The starting design was a 76-residue helical minibinder, set against a largely helical surface of its target, a DUF7344 domain-containing protein from Halobacteria.

Target sequence: MEPEPASSFISSDAYGLLANPYRRRLLLTLLDHNPEDEAAIPDDLTTDDEELEQMLITMTHTHLPKLESYDVIEWDRENNVVCRGPQFEELQPLLELIDNHRDELPDDWV

Starting binder sequence: SEEELRRADDELRDLAERFFRGELTADEAIRRMEDVVGYYAERFGGDESLKVRLFAHYADYAYAVEEEAERRAAAQ

The two are predicted to dock like this:
């Protein structure tokens, strides 16, 4: 049994997961859901149809695999839904900090 | 304090600019940005407003660094 080092989820890697706006918006969406609930990949992260198509491609090919590799989400590829993964709790204090202070952040940041 | 947040932003911006100028790799810049965040987050203690704003500054700079690094790799 190999313990998971705190530095892999609470340290620099955890911060980097939230650097990308689409990743942090997805994780904030999951924060608002009950822990066992599934969420569709949001389709309202941008208002431009061409940007939406590119965002969904990048989400599927880059962001969801990255989040899945850190175990912060579980991704059902057949139904294209996500839910919280076993390591989501490691991000939760930071996500709650952001959520509780939305009015202090730039309008499009979350 | 607001002064300390302003200093943190200056330090983070300098690291991003050094990456853009080719003085640091993306990994070096981001590692140093994380050190800056850790230092100021500790100084802010329980001030959640300052800490969230600090993180927002970091995230924006880190995103810009990562996007530019990917753009440079694709150009090769």
């Amino acid at each position: 049994m190999e313990p998971e080092p705190a530095s892999s989820f609470i340290s620099s890697d955890a911060y980097g997961l939230l650097a990308n706006p689409y990743r942090r918006r997805l994780l904030l969406t999951l924060l608002d859901h009950n822990p066992e609930d599934e969420a569709a990949i949001p389709d309202d992260l941008t208002t431009d149809d061409e940007e939406l198509e590119q965002m969904l491609i990048t989400m599927t090919h880059t962001h969801l695999p990255k989040l899945e590799s850190y175990d912060v989400i579980e991704w059902d590829r057949e139904n294209n839904v996500v839910c919280r993964g076993p390591q989501f709790e490691e991000l939760q204090p930071l996500l709650e900090l952001i959520d509780n202070h939305r009015d202090e952040l730039p309008d499009d940041w979350v | 304090s607001e002064e300390e947040l302003r200093r943190a932003d200056d330090e983070l911006r300098d690291l991003a600019e050094r990456f853009f100028r080719g003085e640091l790799t993306a990994d070096e810049a981001i590692r140093r940005m994380e050190d800056v965040v850790g230092y100021y987050a500790e100084r802010f203690g329980g001030d959640e407003s300052l800490k969230v704003r600090l993180f927002a500054h970091y995230a924006d700079y880190a995103y810009a660094v990562e996007e530019e690094a990917e753009r440079r790799a694709a150009a090769q």

Every structure and binding outcome reported here came from computation rather than experiment.

The binder's third helix supplied most of the interface. Its Val52 and Phe55 lay against a mostly hydrophobic target patch formed by Tyr15, Leu18, Leu94, Leu97, Ile98, His101, Leu105 and Trp109. Around them, binder Glu48, Ser49 and Asp60 hydrogen-bonded to target His101, Glu104 and Trp109, respectively. Binder Tyr58 rested on target Tyr15, binder Tyr63 met target Asn20 and Pro21, and Glu34 reached from the binder's second helix to target Ser12. All mutations below were made in the binder.

## Step 1: p.Tyr58Leu/p.Glu66Asp

The pair p.Tyr58Leu/p.Glu66Asp was predicted to diminish binding, so the starting design remained the current lead. Leucine still lay against target Tyr15, as the tyrosine had, while the shorter aspartate lost the glutamate's faint contact with target Ala19 and Arg23. Binder Glu34 gained contact with target Tyr15. Either the missing aromatic ring or the reduced reach could have been responsible.

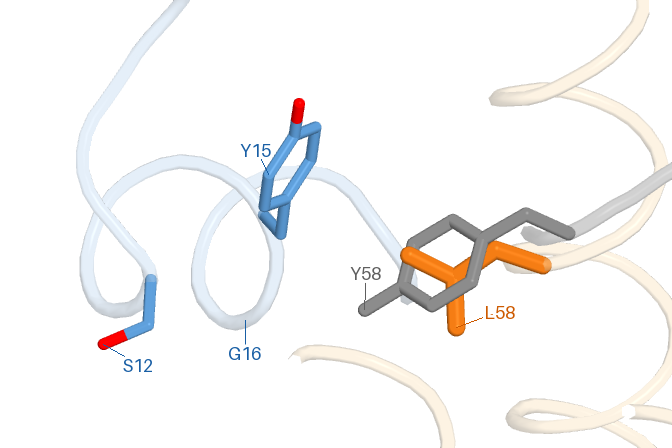
Close-up of p.Tyr58Leu, with the old side chain in gray, the new one in orange, and target Ser12, Tyr15 and Gly16 in blue. Throughout, dashed lines are the polar contacts of just the one model drawn; the text goes by what most predictions agree on, which may be fewer bonds.

## Step 2: p.Val52Tyr

With p.Val52Tyr, predicted affinity fell sharply, and the mutation was dropped. Valine had nestled among target Leu97, Ile98, His101 and Leu105, whereas the tyrosine variant could not be placed reliably on the target. A large phenol ring was probably too bulky for a site that suited a compact, branched side chain.

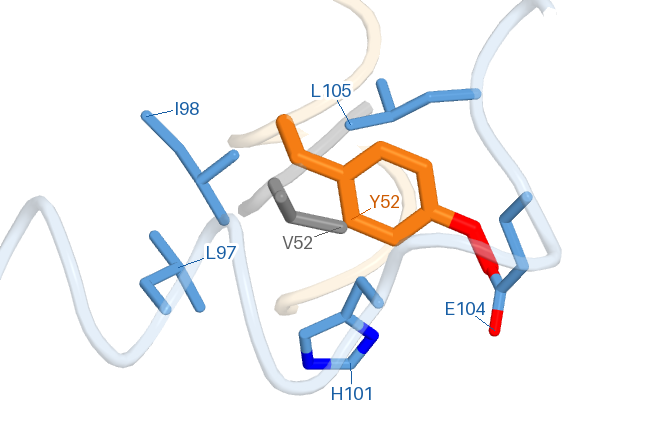
The p.Val52Tyr mutation beside target Leu97, Ile98, His101, Glu104 and Leu105.

## Step 3: p.Val52Asn

Predicted binding was much weaker with p.Val52Asn than for the current lead. No dependable model of the complex emerged, so the new contacts could not be read. Asparagine is close to valine in size but polar, which suggested that the site beside target Leu97, Ile98 and Leu105 needed hydrophobic character as well as a modest volume.

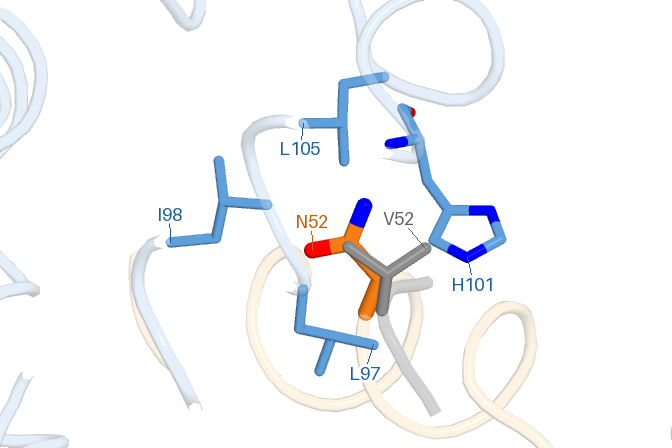
The p.Val52Asn mutation with target Leu97, Ile98, His101 and Leu105.

## Step 4: p.Lys51Asn

The mutation p.Lys51Asn left predicted binding essentially unchanged and was not carried forward. Lysine and asparagine each only grazed target Leu97, consistent with a peripheral role for this position. A new contact between binder Ala59 and target Ala19 brought no evident net benefit.

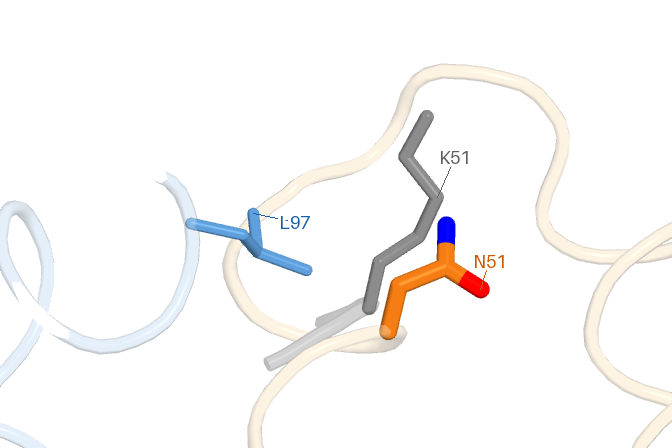
Close-up of p.Lys51Asn and target Leu97.

## Step 5: p.Ala62Gly

Predicted affinity fell with p.Ala62Gly, and alanine was retained. Its methyl group had brushed target Ala19, while glycine made no lasting contact. Because glycine also favors helices less than alanine does, a less stable third helix may have added to the loss of that small contact.

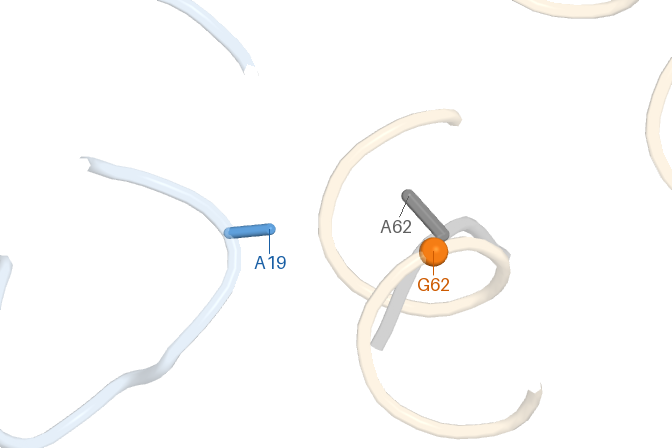
Close-up of p.Ala62Gly and target Ala19.

## Step 6: p.Glu48Tyr

Introducing p.Glu48Tyr weakened predicted binding, leaving the current lead in place. Glutamate had lain against target Leu97 and His101 and formed a hydrogen bond with the histidine. Tyrosine kept only the contact with Leu97. Its ring apparently did not compensate for the polar interaction of the carboxylate.

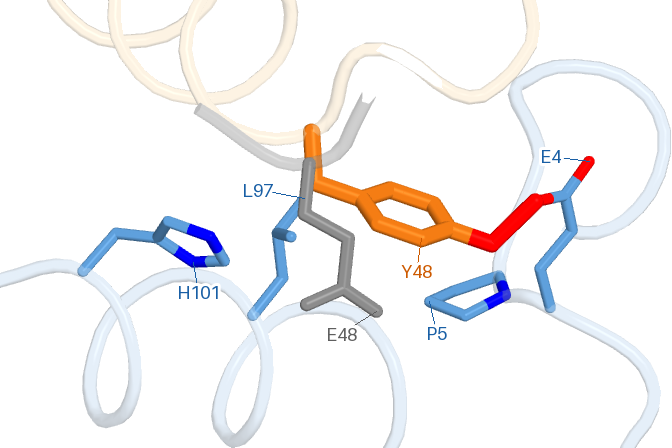
The p.Glu48Tyr mutation with target Glu4, Pro5, Leu97 and His101.

## Step 7: p.Glu34Asp/p.Tyr63Asn

The pair p.Glu34Asp/p.Tyr63Asn was predicted to boost binding, and this variant became the current lead. Binder Asp34 gave up the glutamate's hydrogen bond to target Ser12 but stayed against that residue and also met target Tyr15. Where binder Tyr63 had covered target Asn20 and Pro21, asparagine sat against Ala19 and Asn20 and hydrogen-bonded to the latter, a natural pairing of amides.

Elsewhere, binder Tyr58 gained a hydrogen bond to the backbone of target Gly16, and binder Ala59 met target Ala19. The smaller side chains may have let the binder settle more closely, although neither mutation could be credited alone.

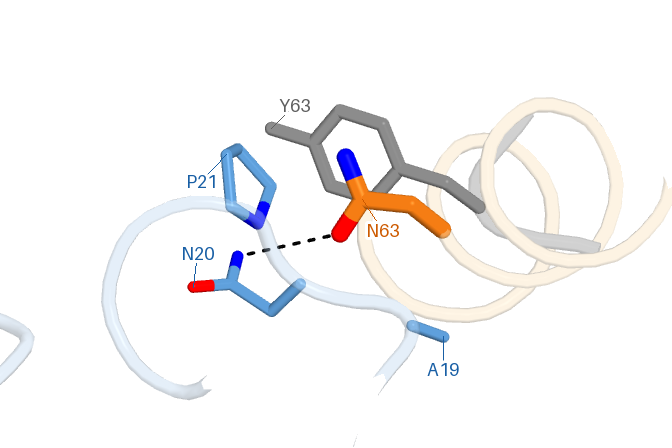
The p.Tyr63Asn mutation beside target Ala19, Asn20 and Pro21.

## Step 8: p.Asp34Arg/p.Asp60Val

Relative to the new lead, p.Asp34Arg/p.Asp60Val lowered predicted affinity and was discarded. Arginine stayed against target Ser12 and formed a salt bridge with target Asp13, but lost the aspartate's contact with Tyr15. Valine at binder position 60 could not hydrogen-bond to target Trp109 and made no persistent contact. These losses seemingly outweighed the added charge pair.

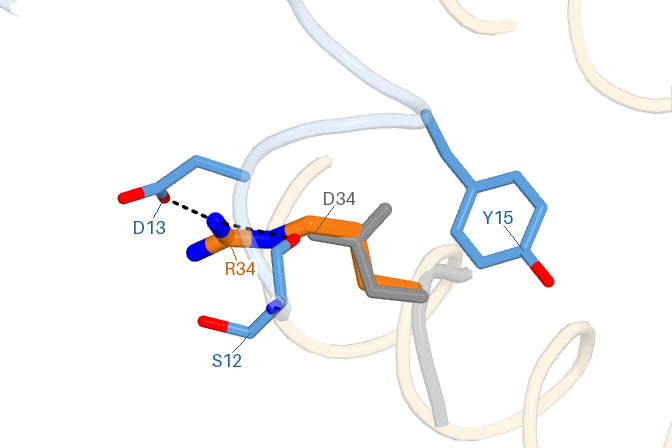
Close-up of p.Asp34Arg with target Ser12, Asp13 and Tyr15.

## Step 9: p.Arg53Ser/p.Ala59Lys

After p.Arg53Ser/p.Ala59Lys, predicted binding was far weaker, and neither mutation was kept. Serine lost the arginine's by then marginal contact with target Glu104. Lysine preserved the alanine's contacts with target Ala19 and Trp109 and paired with target Asp108, but brought its positive charge near target Arg24.

The binder shifted. Its Phe55 and Tyr58 gained packing against target Arg24 and Gly16, while its Asp34, Val52 and Phe55 parted from target Tyr15, Ile98 and Leu94, respectively. Bulk and charge repulsion at position 59 offered a plausible explanation, though the lysine was not tested alone.

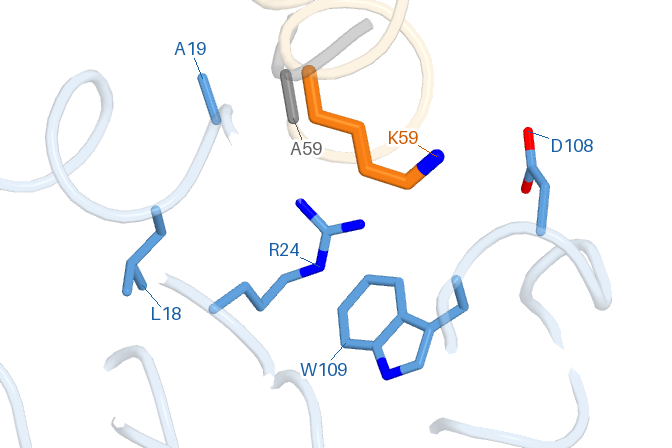
The p.Ala59Lys mutation among target Leu18, Ala19, Arg24, Asp108 and Trp109.

## Step 10: p.Glu48Tyr/p.Glu67His

Combining p.Glu48Tyr/p.Glu67His was predicted to diminish binding, so the current lead stood. This time tyrosine touched both target Leu97 and His101, but the hydrogen bond to His101 was again missing. Binder His67 lost the glutamate's glancing contact with target Asn20. Together with step 6, this suggested that the hydrogen bond at position 48 mattered beyond simple packing.

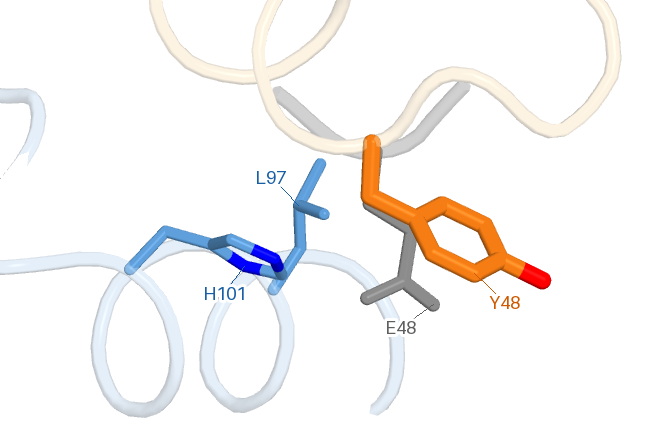
Close-up of p.Glu48Tyr with target Leu97 and His101.

## Step 11: p.Phe55Lys

Predicted affinity fell steeply with p.Phe55Lys, which was rejected. Phenylalanine had sat among target Tyr15, Leu18, Leu94, Ile98 and Trp109, and the lysine variant yielded no trustworthy binding arrangement. The mutation probably removed a central anchor while offering a charged group to a hydrophobic pocket poorly equipped to stabilize it.

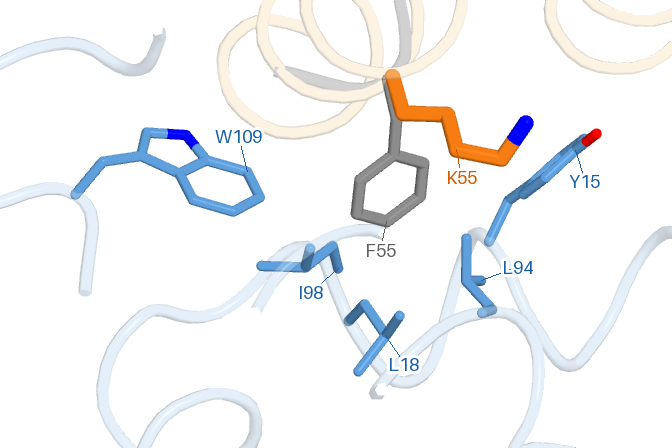
The p.Phe55Lys mutation with target Tyr15, Leu18, Leu94, Ile98 and Trp109.

## Step 12: p.Lys51Glu/p.Phe55Pro

The p.Lys51Glu/p.Phe55Pro variant showed much weaker predicted binding and was set aside. Binder Glu51 remained peripheral, skimming target Tyr15 and Leu94 as well as Leu97. Proline held on to target Tyr15 and Trp109 but no longer reached Leu18, Leu94 or Ile98.

Although neighboring binder residues picked up contacts, binder Tyr58 and Asp60 lost their hydrogen bonds, and binder Asp34 left target Tyr15. An underfilled pocket and proline's tendency to distort helices were likely contributors, but an effect of the charge reversal could not be excluded.

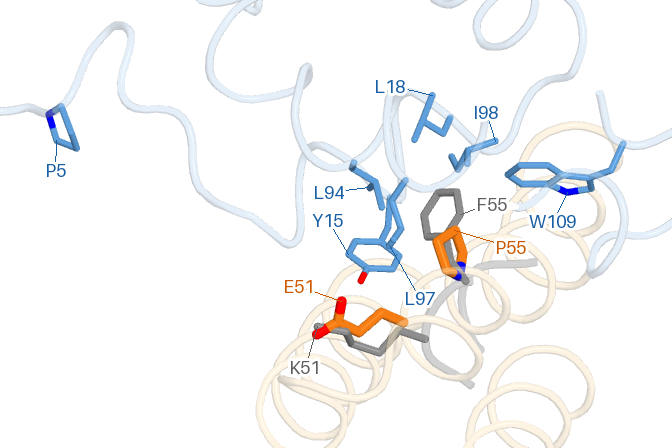
The p.Lys51Glu/p.Phe55Pro mutations with target residues including Tyr15, Leu18, Leu94, Leu97, Ile98 and Trp109.

## Step 13: p.Glu48His/p.Val52Gln

A large fall in predicted affinity followed p.Glu48His/p.Val52Gln, and the current lead was retained. The original residues had together covered target Leu97, Ile98, His101 and Leu105, but the variant's placement was too uncertain to assign contacts. A polar amide at position 52 recalled step 3, although replacing binder Glu48 may also have contributed.

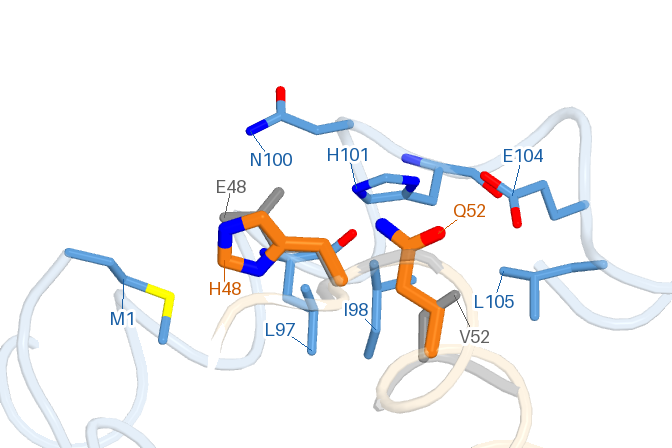
The p.Glu48His/p.Val52Gln variant laid onto the earlier design's pose, with target residues including Leu97, Ile98, His101 and Leu105.

## Step 14: p.Gly45Tyr/p.Ala59Trp

The pair p.Gly45Tyr/p.Ala59Trp was predicted to diminish binding greatly and was not adopted. Binder loop position 45 made no consistent target contact before or after. Tryptophan kept the alanine's contacts with target Ala19 and Trp109, reached Leu18, Leu94 and Ile98, and hydrogen-bonded to the backbone of target Tyr15.

However, binder Asp34, Val52 and Phe55 lost contact with target Tyr15, Ile98 and Leu18, respectively. The indole may have competed with the existing anchors for space, and removing glycine may separately have strained the loop.

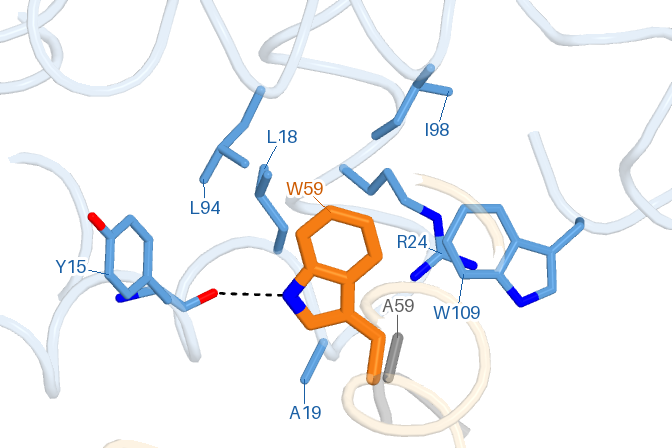
Close-up of p.Ala59Trp among target Tyr15, Leu18, Ala19, Arg24, Leu94, Ile98 and Trp109.

## Step 15: p.Tyr58Ala/p.Ala62Thr

With p.Tyr58Ala/p.Ala62Thr, predicted binding was far weaker than for the current lead. Trimming binder Tyr58 to alanine removed both its packing against target Tyr15 and its hydrogen bond to the target Gly16 backbone. Threonine made fuller contact with target Ala19 than alanine had. Loss of the tyrosine seemed the likelier cause, although the two effects were not separated.

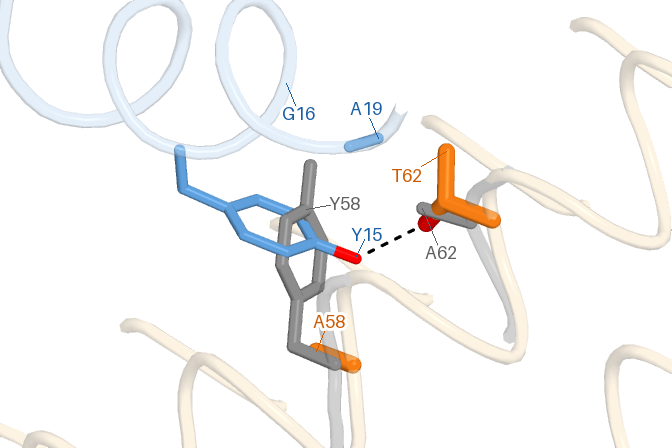
The p.Tyr58Ala/p.Ala62Thr mutations beside target Tyr15, Gly16 and Ala19.

## Step 16: p.Gly46Ile

Predicted affinity held about level with p.Gly46Ile, and the current lead kept its glycine. Neither residue engaged the target consistently from this loop position, so the added hydrophobic side chain apparently found no useful partner.

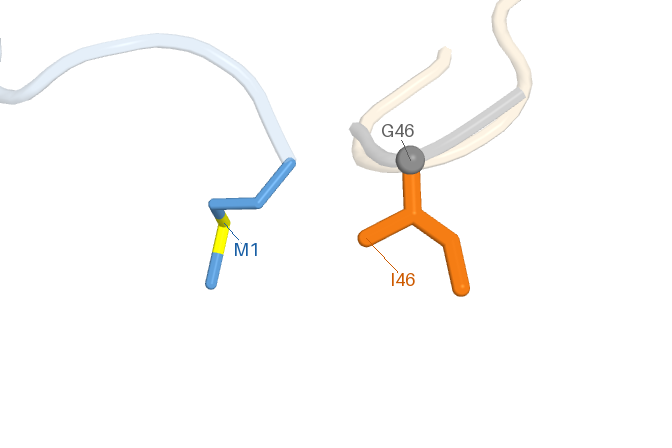
Close-up of p.Gly46Ile with target Met1.

## Step 17: p.Ala56Lys

Predicted affinity rose with p.Ala56Lys, which was incorporated into the current lead. Alanine had touched only target Trp109, whereas lysine also extended to target Leu105 and Pro106. No salt bridge appeared for the lysine, so the gain probably came from its long hydrocarbon stem lying along this nonpolar target loop.

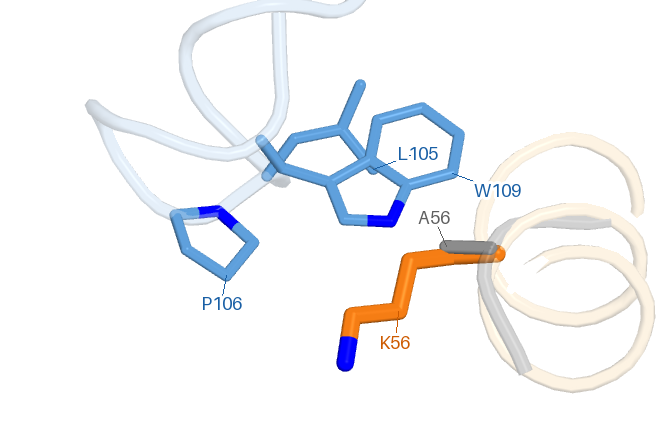
The p.Ala56Lys mutation beside target Leu105, Pro106 and Trp109.

## Step 18: p.Phe55Val/p.Ala62Ile

The combination p.Phe55Val/p.Ala62Ile made predicted binding much weaker and was dropped. Valine retained contact with target Tyr15 and Leu94 but fell short of Leu18, Ile98 and Trp109. Isoleucine sat more fully against target Ala19 than alanine had, yet binder Asn63 lost its packing and hydrogen bond with target Asn20, and binder Asp34 left target Tyr15. Valine was probably too small for the pocket, and isoleucine may have disturbed the adjacent asparagine.

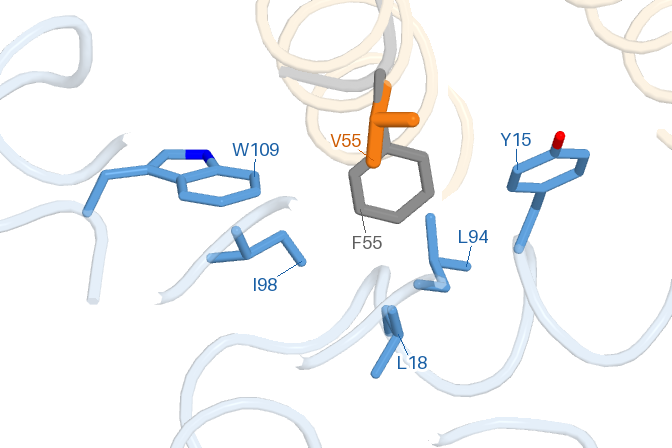
Close-up of p.Phe55Val with target Tyr15, Leu18, Leu94, Ile98 and Trp109.

## Final design and target preferences

The best design carried p.Glu34Asp/p.Ala56Lys/p.Tyr63Asn, from steps 7 and 17, and its predicted binding was far stronger than that of the starting design.

Final binder sequence: SEEELRRADDELRDLAERFFRGELTADEAIRRMDDVVGYYAERFGGDESLKVRLFKHYADYANAVEEEAERRAAAQ

Its confidently modelled interface also placed binder Val37 against target Tyr15 and binder Glu66 in a salt bridge with target Arg23.

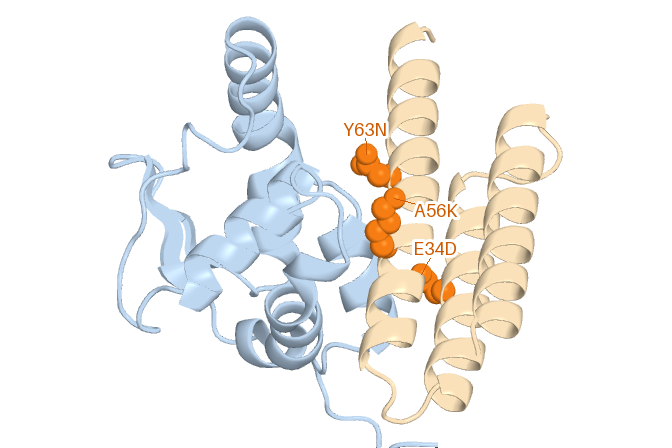
The whole final complex, with the target in pale blue, the binder in pale orange, and side chains that differ from the start as orange spheres.

Overall, the predictions favored a binder helix with closely fitted hydrophobic anchors: a compact valine at position 52 against target Leu97, Ile98 and Leu105, and a phenylalanine at 55 filling the pocket lined by target Tyr15, Leu18 and Trp109. A long side chain at 56, here lysine, extended this packing to the target loop. Tyrosine at 58 and a small alanine at 59 also appeared preferred, though that evidence came only from paired mutations.

Around this core, the predictions favored hydrogen-bonding side chains, most directly binder Glu48 facing target His101. Paired mutations gave more tentative support to binder Asp60 facing target Trp109, binder Asn63 facing target Asn20, and a short aspartate at 34 packed beside target Tyr15. The mutations tried alone at binder positions 46 and 51 made little difference. The predictions argued against polar or oversized residues at 52, charged, small or helix-breaking residues at 55, glycine at 62, and probably bulky residues at 59, where new contacts came at the expense of the existing anchors.